A phenylalanine on one helix of the target, the ribonuclease P protein component from a Lentisphaerota bacterium, stands out in a site otherwise rich in arginine. The starting design, a 67-residue minibinder, surrounds it with two strands and a helix. All structures and outcomes here are computed rather than measured, reflecting how a structure prediction model judges each variant's interface.

Target sequence: MKREDVAGRSSRRLAFPSSRRLLAHALFQRVFAEGREAPGRFLVVWVSRSPDAGRRLGVVATKRTFHDAVDRNRAKRLIRESFRRIQHDFTDEPWELVVLARRRILEVKQPQVQDELSKLCARQGILRGSR

Starting binder: EEEEEDEIVAIVIDINGGSGGEDFEEEVEFKSDKKYYKEFFKAFAEPMKKYLEEDEKLAKKEKKKKQ

Predicted starting complex, target first:
């Protein structure tokens, strides 16, 4: 997609009415209403119990923190990749996790972000294995 | 408008959602200028507020060095 959104009618044409957008909105509402917070240097996480059997991750990067889109996309990518690398370590219990990118995340690389994500999620009780 | 609108860009990954078991990833933008997002930001922005403020100050300090 580096060639702009020229791929015909593009996949982004569903930006508004999709049920997935409503699910995303509901996820953030639930987690911020009921979630427990665990802050770190590069991340802050909130965790709550999922209302069903699902497990969901929300990654947040704001324009207040990352004015430049390149920086904002890097922050999101670092968290997404870190989550993917530990995703099999999460418990079987249904959980919902929101991760806020902090500004200092731009100063480190993926392994440091993964280490902190693991530690914060373990503190919240949603990772298996302590080590 | 004096304070810039807060735009939240989020990625949602739904793992094993529903019996269909289909994962999805979708980037969502939430703008604070919409009425329905105002209530969302009320419940949502308060837990993040101190971190956003700290990080915004850090980002502005970095930009001053770039000047």
């Amino acid at each position: 997609m580096k060639r702009e959104d020229v791929a015909g009618r593009s996949s982004r044409r569903l930006a508004f009415p999709s049920s997935r957008r409503l699910l995303a909105h509901a996820l953030f509402q639930r987690v911020f209403a009921e979630g427990r917070e665990a802050p770190g240097r590069f991340l802050v996480v909130w965790v709550s119990r999922s209302p069903d059997a699902g497990r969901r991750l929300g990654v947040v990067a704001t324009k207040r923190t990352f004015h430049d889109a390149v920086d904002r996309n890097r922050a999101k990518r670092l968290i997404r990749e870190s989550f993917r690398r530990i995703q099999h370590d999460f418990t079987d219990e249904p959980w919902e996790l929101v991760v806020l990118a902090r500004r200092r995340i731009l100063e480190v690389k993926q392994p440091q972000v993964q280490d902190e994500l693991s530690k914060l999620c373990a503190r919240q009780g949603i990772l298996r294995g302590s080590r | 408008e004096e304070e810039e609108e807060d735009e939240i860009v989020a990625i949602v990954i739904d793992i094993n959602g529903g019996s269909g078991g289909e994962d999805f990833e979708e980037e969502v933008e939430f703008k604070s200028d919409k009425k329905y997002y105002k209530e969302f930001f009320k419940a949502f922005a308060e837990p993040m507020k101190k971190y956003l403020e700290e990080d915004e100050k850090l980002a502005k300090k970095e930009k001053k060095k770039k000047q």

Each variant makes two changes to the template, the best binder design so far.

## Variant 1: Glu29Lys and Tyr37Asp

Glu29, on the binder's second strand, makes a backbone hydrogen bond to target Arg21. Tyr37, on its helix, hydrogen-bonds to the same arginine and rests against target His25. The variant is a better predicted binder and becomes the template. Lys29 keeps the backbone bond, while Asp37 forms a salt bridge with Arg21. That charge pair plausibly helps, although neither change is tested alone.

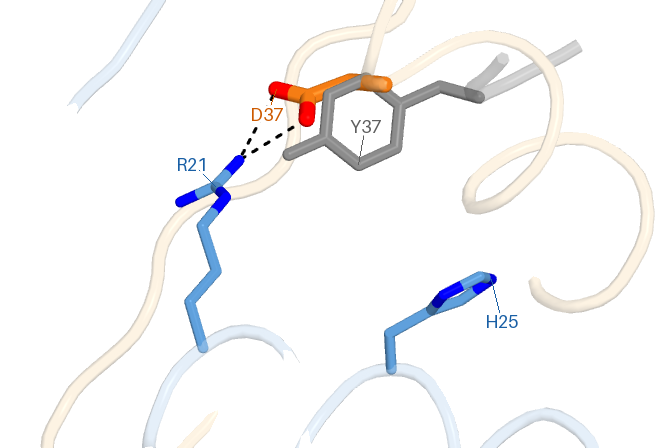
Tyr37Asp beside target Arg21 and His25, with the old side chain gray, the new one orange and target residues blue. Dashes in these pictures mark polar contacts in a single prediction; the text counts only contacts that most of the models share.

## Variant 2: Val9Ser and Val28Phe

Val9, on the first strand, pairs its backbone with target Ala61 and touches Lys76; Val28, on the second, touches target Ala24. The result is a better predicted binder, and both changes carry forward. Ser9 adds a hydrogen bond to Lys76, and binder Phe28 spreads across target Arg20, Arg21 and Ala24. Either the hydroxyl or the broad ring could be responsible.

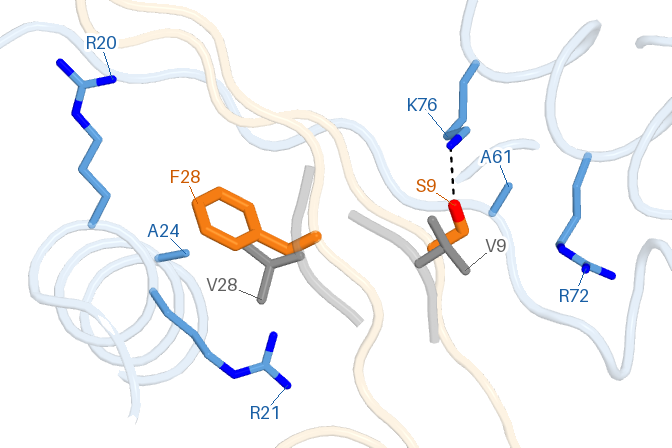
Val9Ser and Val28Phe with target Arg20, Arg21, Ala24, Ala61 and Lys76.

## Variant 3: Phe28Gln and Glu56Tyr

Binder Phe28 covers target Arg20, Arg21 and Ala24, while Glu56 on the helix forms a salt bridge with target Arg64. This pair gives a poorer predicted binder and is dropped. Gln28 hydrogen-bonds to Arg21 but leaves Arg20, and Tyr56 lies against Arg64 without pairing charges. The new hydrogen bond apparently cannot repay those losses.

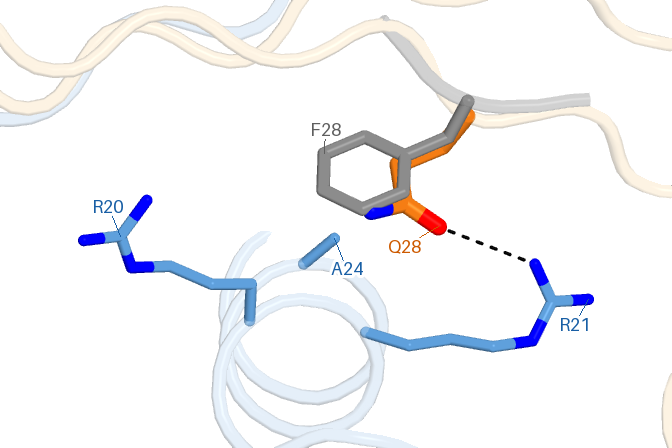
Phe28Gln with target Arg20, Arg21 and Ala24.

## Variant 4: Ile15Glu and Tyr36Glu

Ile15, on the first strand, contacts target Arg55 and Phe83; helical Tyr36 only grazes target Ala15 and His25. Predicted binding is about the same, so the template stays. Glu15 keeps the backbone bond to Arg55 and trades packing for a salt bridge with target Arg84, perhaps an even exchange. Glu36 remains peripheral.

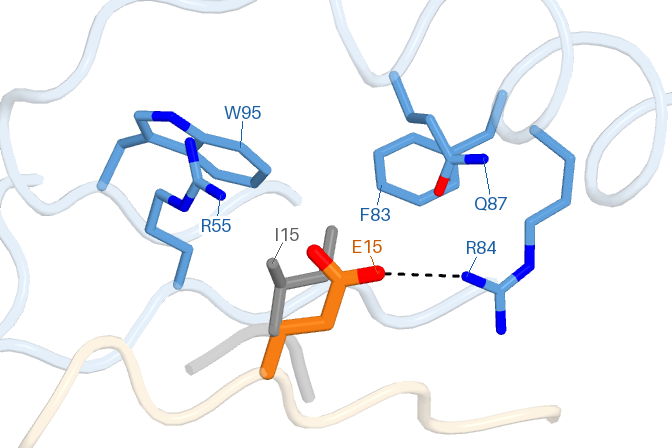
Ile15Glu among target Arg55, Phe83 and Arg84.

## Variant 5: Ile11Asp and Asp37Val

Ile11 pairs with target Val59 from the first strand and lies against Lys76 and Arg80; binder Asp37 holds target Arg21. The variant is a far poorer predicted binder. Asp11 gains salt bridges to both basic neighbors, but Val37 has no stable partner. Losing the Arg21 bridge, partly burying a charge, or placing aspartate in a strand could each be costly.

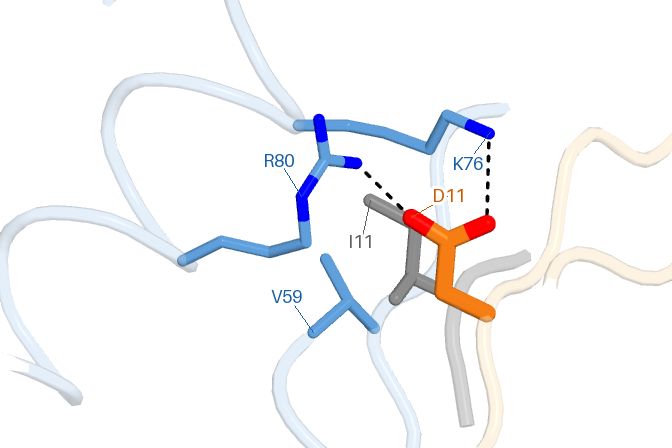
Ile11Asp with target Val59, Lys76 and Arg80.

## Variant 6: Glu53Asp and Asp55Glu

On the helix, Glu53 brushes target Arg64, while Asp55 sits against target Thr65, pairs with Arg102 and bonds to the backbone of Arg103. Exchanging the acids yields a poorer predicted binder. Glu55 retains those contacts and Asp53 gains a bridge to Arg64, but binder Leu58 loses target Arg103 and Arg104. Possibly the longer acid at 55 displaces this end of the helix.

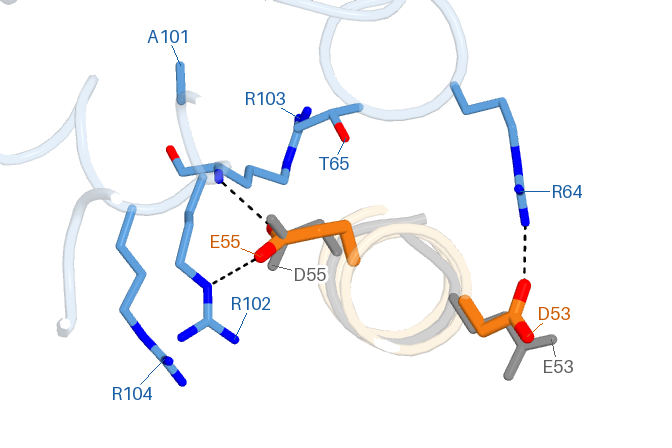
Asp55Glu and Glu53Asp near target Arg64, Thr65, Arg102 and Arg103.

## Variant 7: Ser9Asp and Ile15Leu

Ser9 hydrogen-bonds to target Lys76, and Ile15 touches target Arg55 and Phe83. The variant is a comparable predicted binder and is not kept. Asp9 bridges to target Arg72 and Lys76, and Leu15 adds target Trp95. The extra contacts bring no evident gain, perhaps because water competes for the charges.

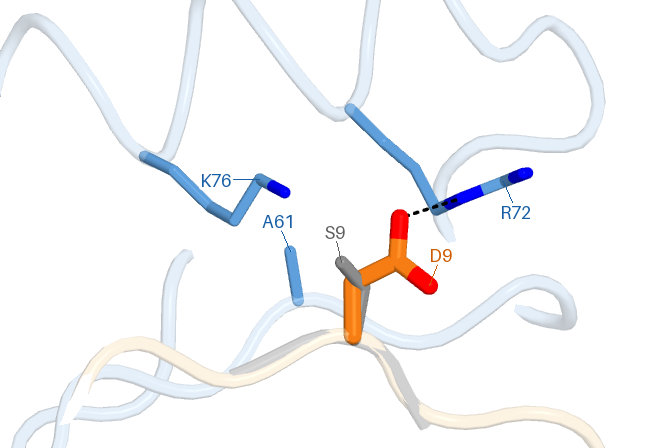
Ser9Asp with target Ala61, Arg72 and Lys76.

## Variant 8: Ile13Leu and Glu54Thr

First-strand Ile13 nestles against target Leu57 and Phe83; helical Glu54 pairs with target Arg102. Predicted binding is essentially unchanged. Leu13 preserves the hydrophobic contacts, while Thr54 hardly reaches Arg102, suggesting that this salt bridge is dispensable.

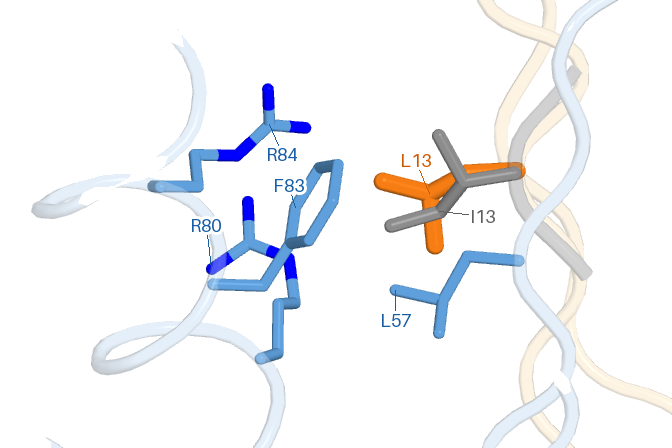
Ile13Leu beside target Leu57, Arg80, Phe83 and Arg84.

## Variant 9: Phe44Trp and Glu62Val

From the helix, Phe44 meets target Phe28 and Phe32, and Glu62 bridges to target Arg103 near the like-charged Glu107. As a predicted binder, the variant is level with the template. Trp44 keeps only Phe32, and Val62 makes no lasting contact. Relief of charge repulsion may offset the losses.

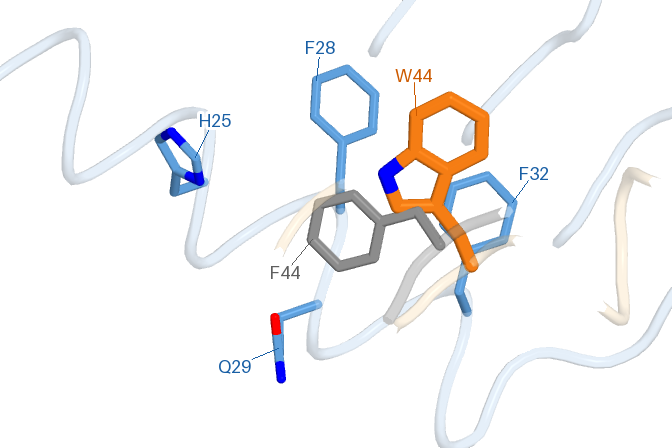
Phe44Trp with target His25, Phe28, Gln29 and Phe32.

## Variant 10: Val12Phe and Glu25Arg

Val12, on the first strand, touches target Ala24 and Phe28; Glu25, on the second, pairs with target Arg80. A poorer predicted binder results. Phe12 reaches target Leu23, Ala24, Leu27 and Arg56 but loses Phe28, and Arg25 puts a positive charge beside Arg80. Repulsion is a likely cause, though the bulky ring may contribute.

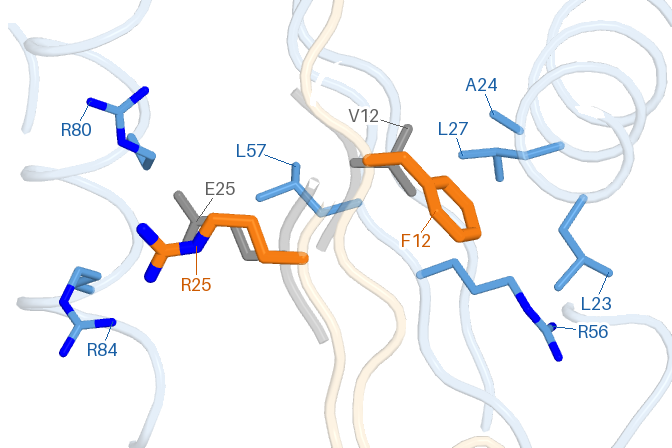
Val12Phe and Glu25Arg with target Leu23, Ala24, Leu27, Arg56 and Arg80.

## Variant 11: Phe24Leu and Leu58Phe

Second-strand Phe24 rests on target Arg20 and Leu23, and helical Leu58 on target Arg103 and Arg104. The changes leave predicted binding much as it is. Leu24 loses steady contact, while Phe58 keeps both arginines, so the ring at 24 seems inessential.

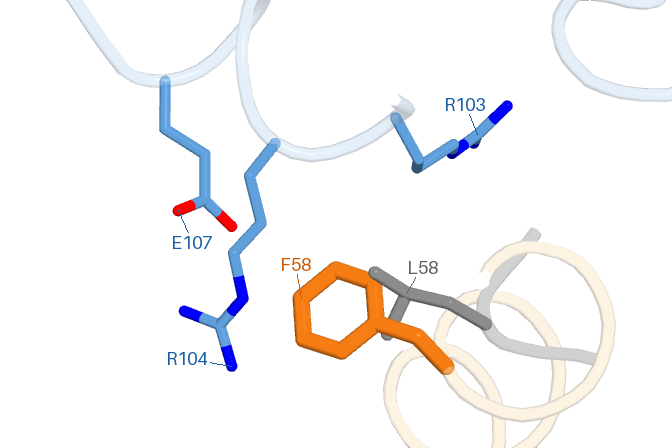
Leu58Phe near target Arg103, Arg104 and Glu107.

## Variant 12: Phe40Leu and Glu56Tyr

On the helix, Phe40 contacts target His25 and Phe28, and Glu56 pairs with target Arg64. This variant is a better predicted binder and takes over as the template. Leu40 keeps both neighbors, and Tyr56 lies against Arg64. Nearby, binder Phe30 gains target Phe28, binder Asp37 bonds to His25, and binder Ala43 reaches target Gln29. The smaller leucine may let the helix settle closer. Tyr56 also appears in the poorer variant 3, so its own contribution is uncertain.

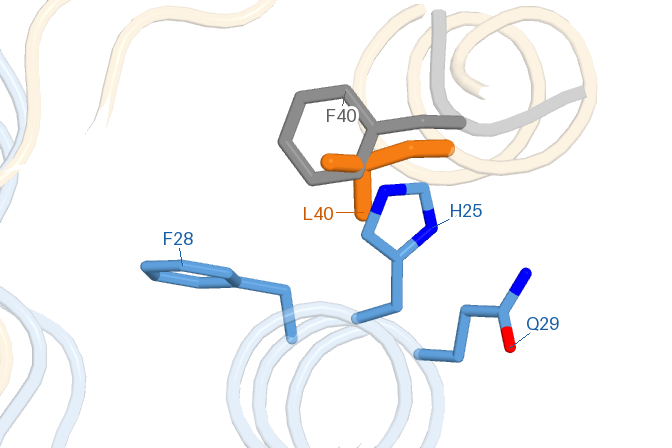
Phe40Leu with target His25, Phe28 and Gln29.

## Variant 13: Ser19Leu and Tyr36Glu

Ser19, in a loop, has no stable target contact, and Tyr36 skims target Pro17 and His25. The result is a similar predicted binder, and the template stands. Leu19 remains unengaged, while Glu36 bridges to target Arg21, perhaps redundantly, since binder Asp37 already pairs with it.

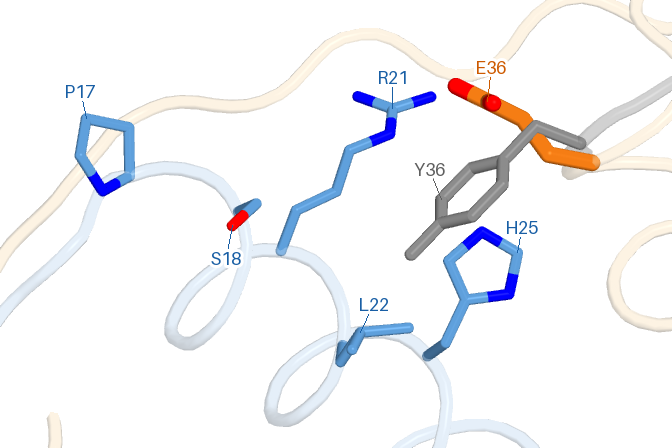
Tyr36Glu near target Pro17, Arg21 and His25.

## Variant 14: Phe28Thr and Leu40Trp

Binder Phe28 spans target Arg20, Arg21 and Ala24; Leu40 touches target His25 and Phe28. Together the changes make a far poorer predicted binder. Thr28 gives up Arg20, and Trp40 hydrogen-bonds to His25 but loses target Phe28. The bond from binder Asp37 to His25 and the contact of binder Ala43 with target Gln29 also vanish. Reduced coverage at 28 and crowding at 40 are both plausible causes.

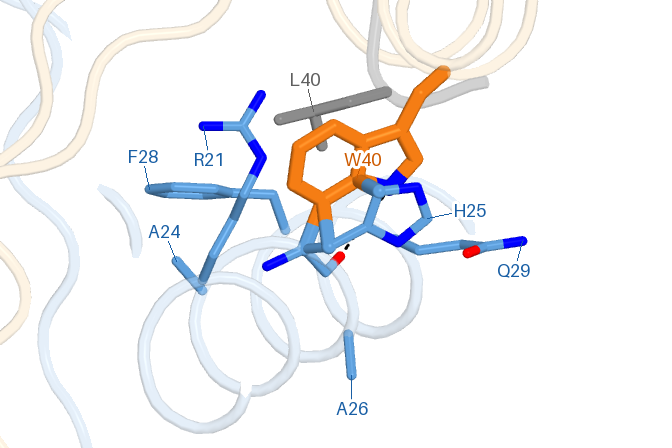
Leu40Trp among target His25, Phe28 and Gln29.

## Variant 15: Phe24Tyr and Leu58Glu

Phe24 lies on target Arg20 and Leu23, and Leu58 on target Arg103 and Arg104. Predicted binding holds roughly steady. Tyr24 retains only Arg20, and Glu58 retains Arg103 while approaching the acidic target Glu107. A new bridge from binder Asp23 to target Arg84 may compensate.

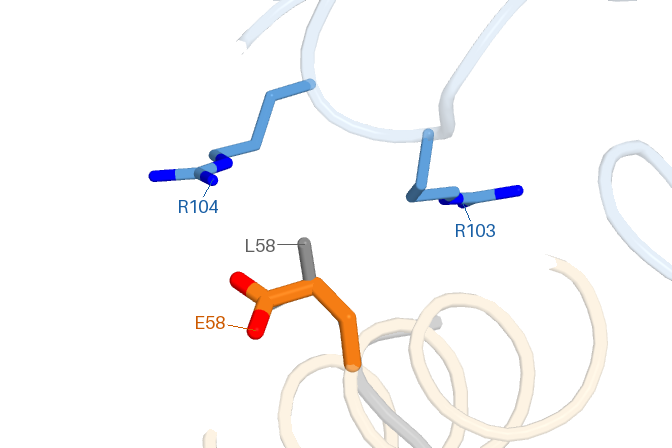
Leu58Glu with target Arg103 and Arg104.

## Variant 16: Ser9Phe and Ala10Ile

In the first strand, Ser9 touches target Arg72 and hydrogen-bonds to Lys76, while Ala10 faces target Phe28. This is a much poorer predicted binder. Phe9 loses Lys76; Ile10 still touches target Phe28, but binder Val12 no longer does. The added bulk probably disturbs the strand's fit, though either change could be responsible.

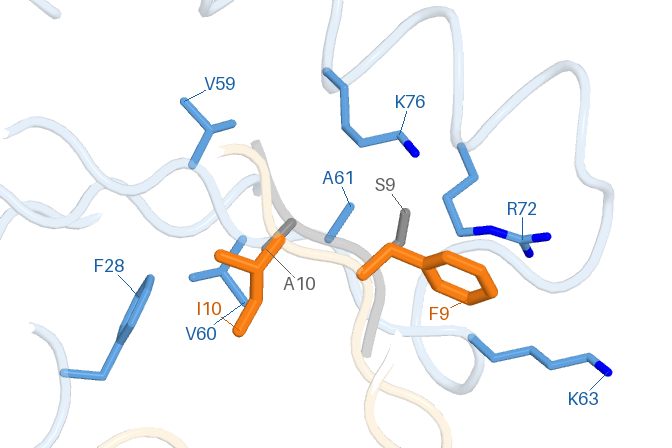
Ser9Phe and Ala10Ile with target Phe28, Ala61, Arg72 and Lys76.

## Variant 17: Ala10Glu and Glu25Lys

Ala10 sits against target Phe28, and Glu25 bridges to target Arg80 and Arg84. The variant proves a far poorer predicted binder. Glu10 finds no steady partner, Lys25 faces the like charge of Arg80, and neighboring first-strand contacts disappear. An acid at a hydrophobic position and repulsion at 25 may both contribute.

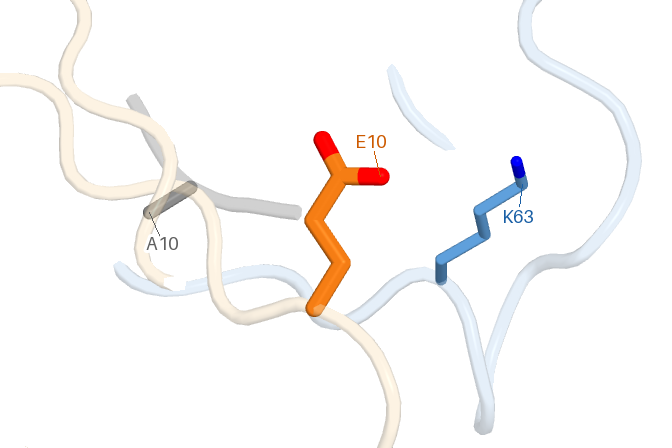
Ala10Glu with target Lys63, the old binder laid onto the new pose.

## The resulting design

The overall best is variant 12, a far better predicted binder than the start, with a confidently modelled interface. It carries Val9Ser, Val28Phe, Glu29Lys, Tyr37Asp, Phe40Leu and Glu56Tyr.

Final binder: EEEEEDEISAIVIDINGGSGGEDFEEEFKFKSDKKYDKELFKAFAEPMKKYLEEDYKLAKKEKKKKQ

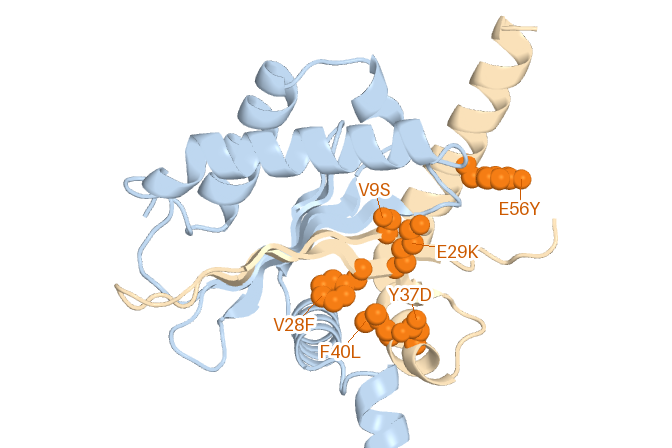
The final complex, with the target pale blue, the binder pale orange and side chains that differ from the start as orange spheres.

## What this target wants

The predictions favor a binder strand, positions 7 to 15, that pairs backbones with target Arg55 through Lys63. It works best with a small polar residue at 9, alanine at 10, isoleucine at 11, valine at 12 and an aliphatic residue at 13.

Around target Phe28 and Phe32, the favored design places hydrophobic binder residues Phe30, Leu40, Phe44 and Met48. Binder Tyr51, never varied, makes broad contact around target Trp46. Toward the target's arginines, the predictions favor phenylalanine at binder position 28, over Arg20 and Arg21, and acids at binder positions 25, 37 and 55, facing Arg80, Arg21 and Arg102 respectively. Binder positions 15, 19, 24, 36, 54, 58 and 62 appear tolerant, and extra salt bridges do not reliably help.

Because all changes come in pairs, the cautions are inferences. The predictions disfavor binders with a positive charge at 25, acids at 10 or 11, added bulk at 9, 10 or 12, smaller polar residues at 28, valine at 37, tryptophan at 40 or a longer acid at 55.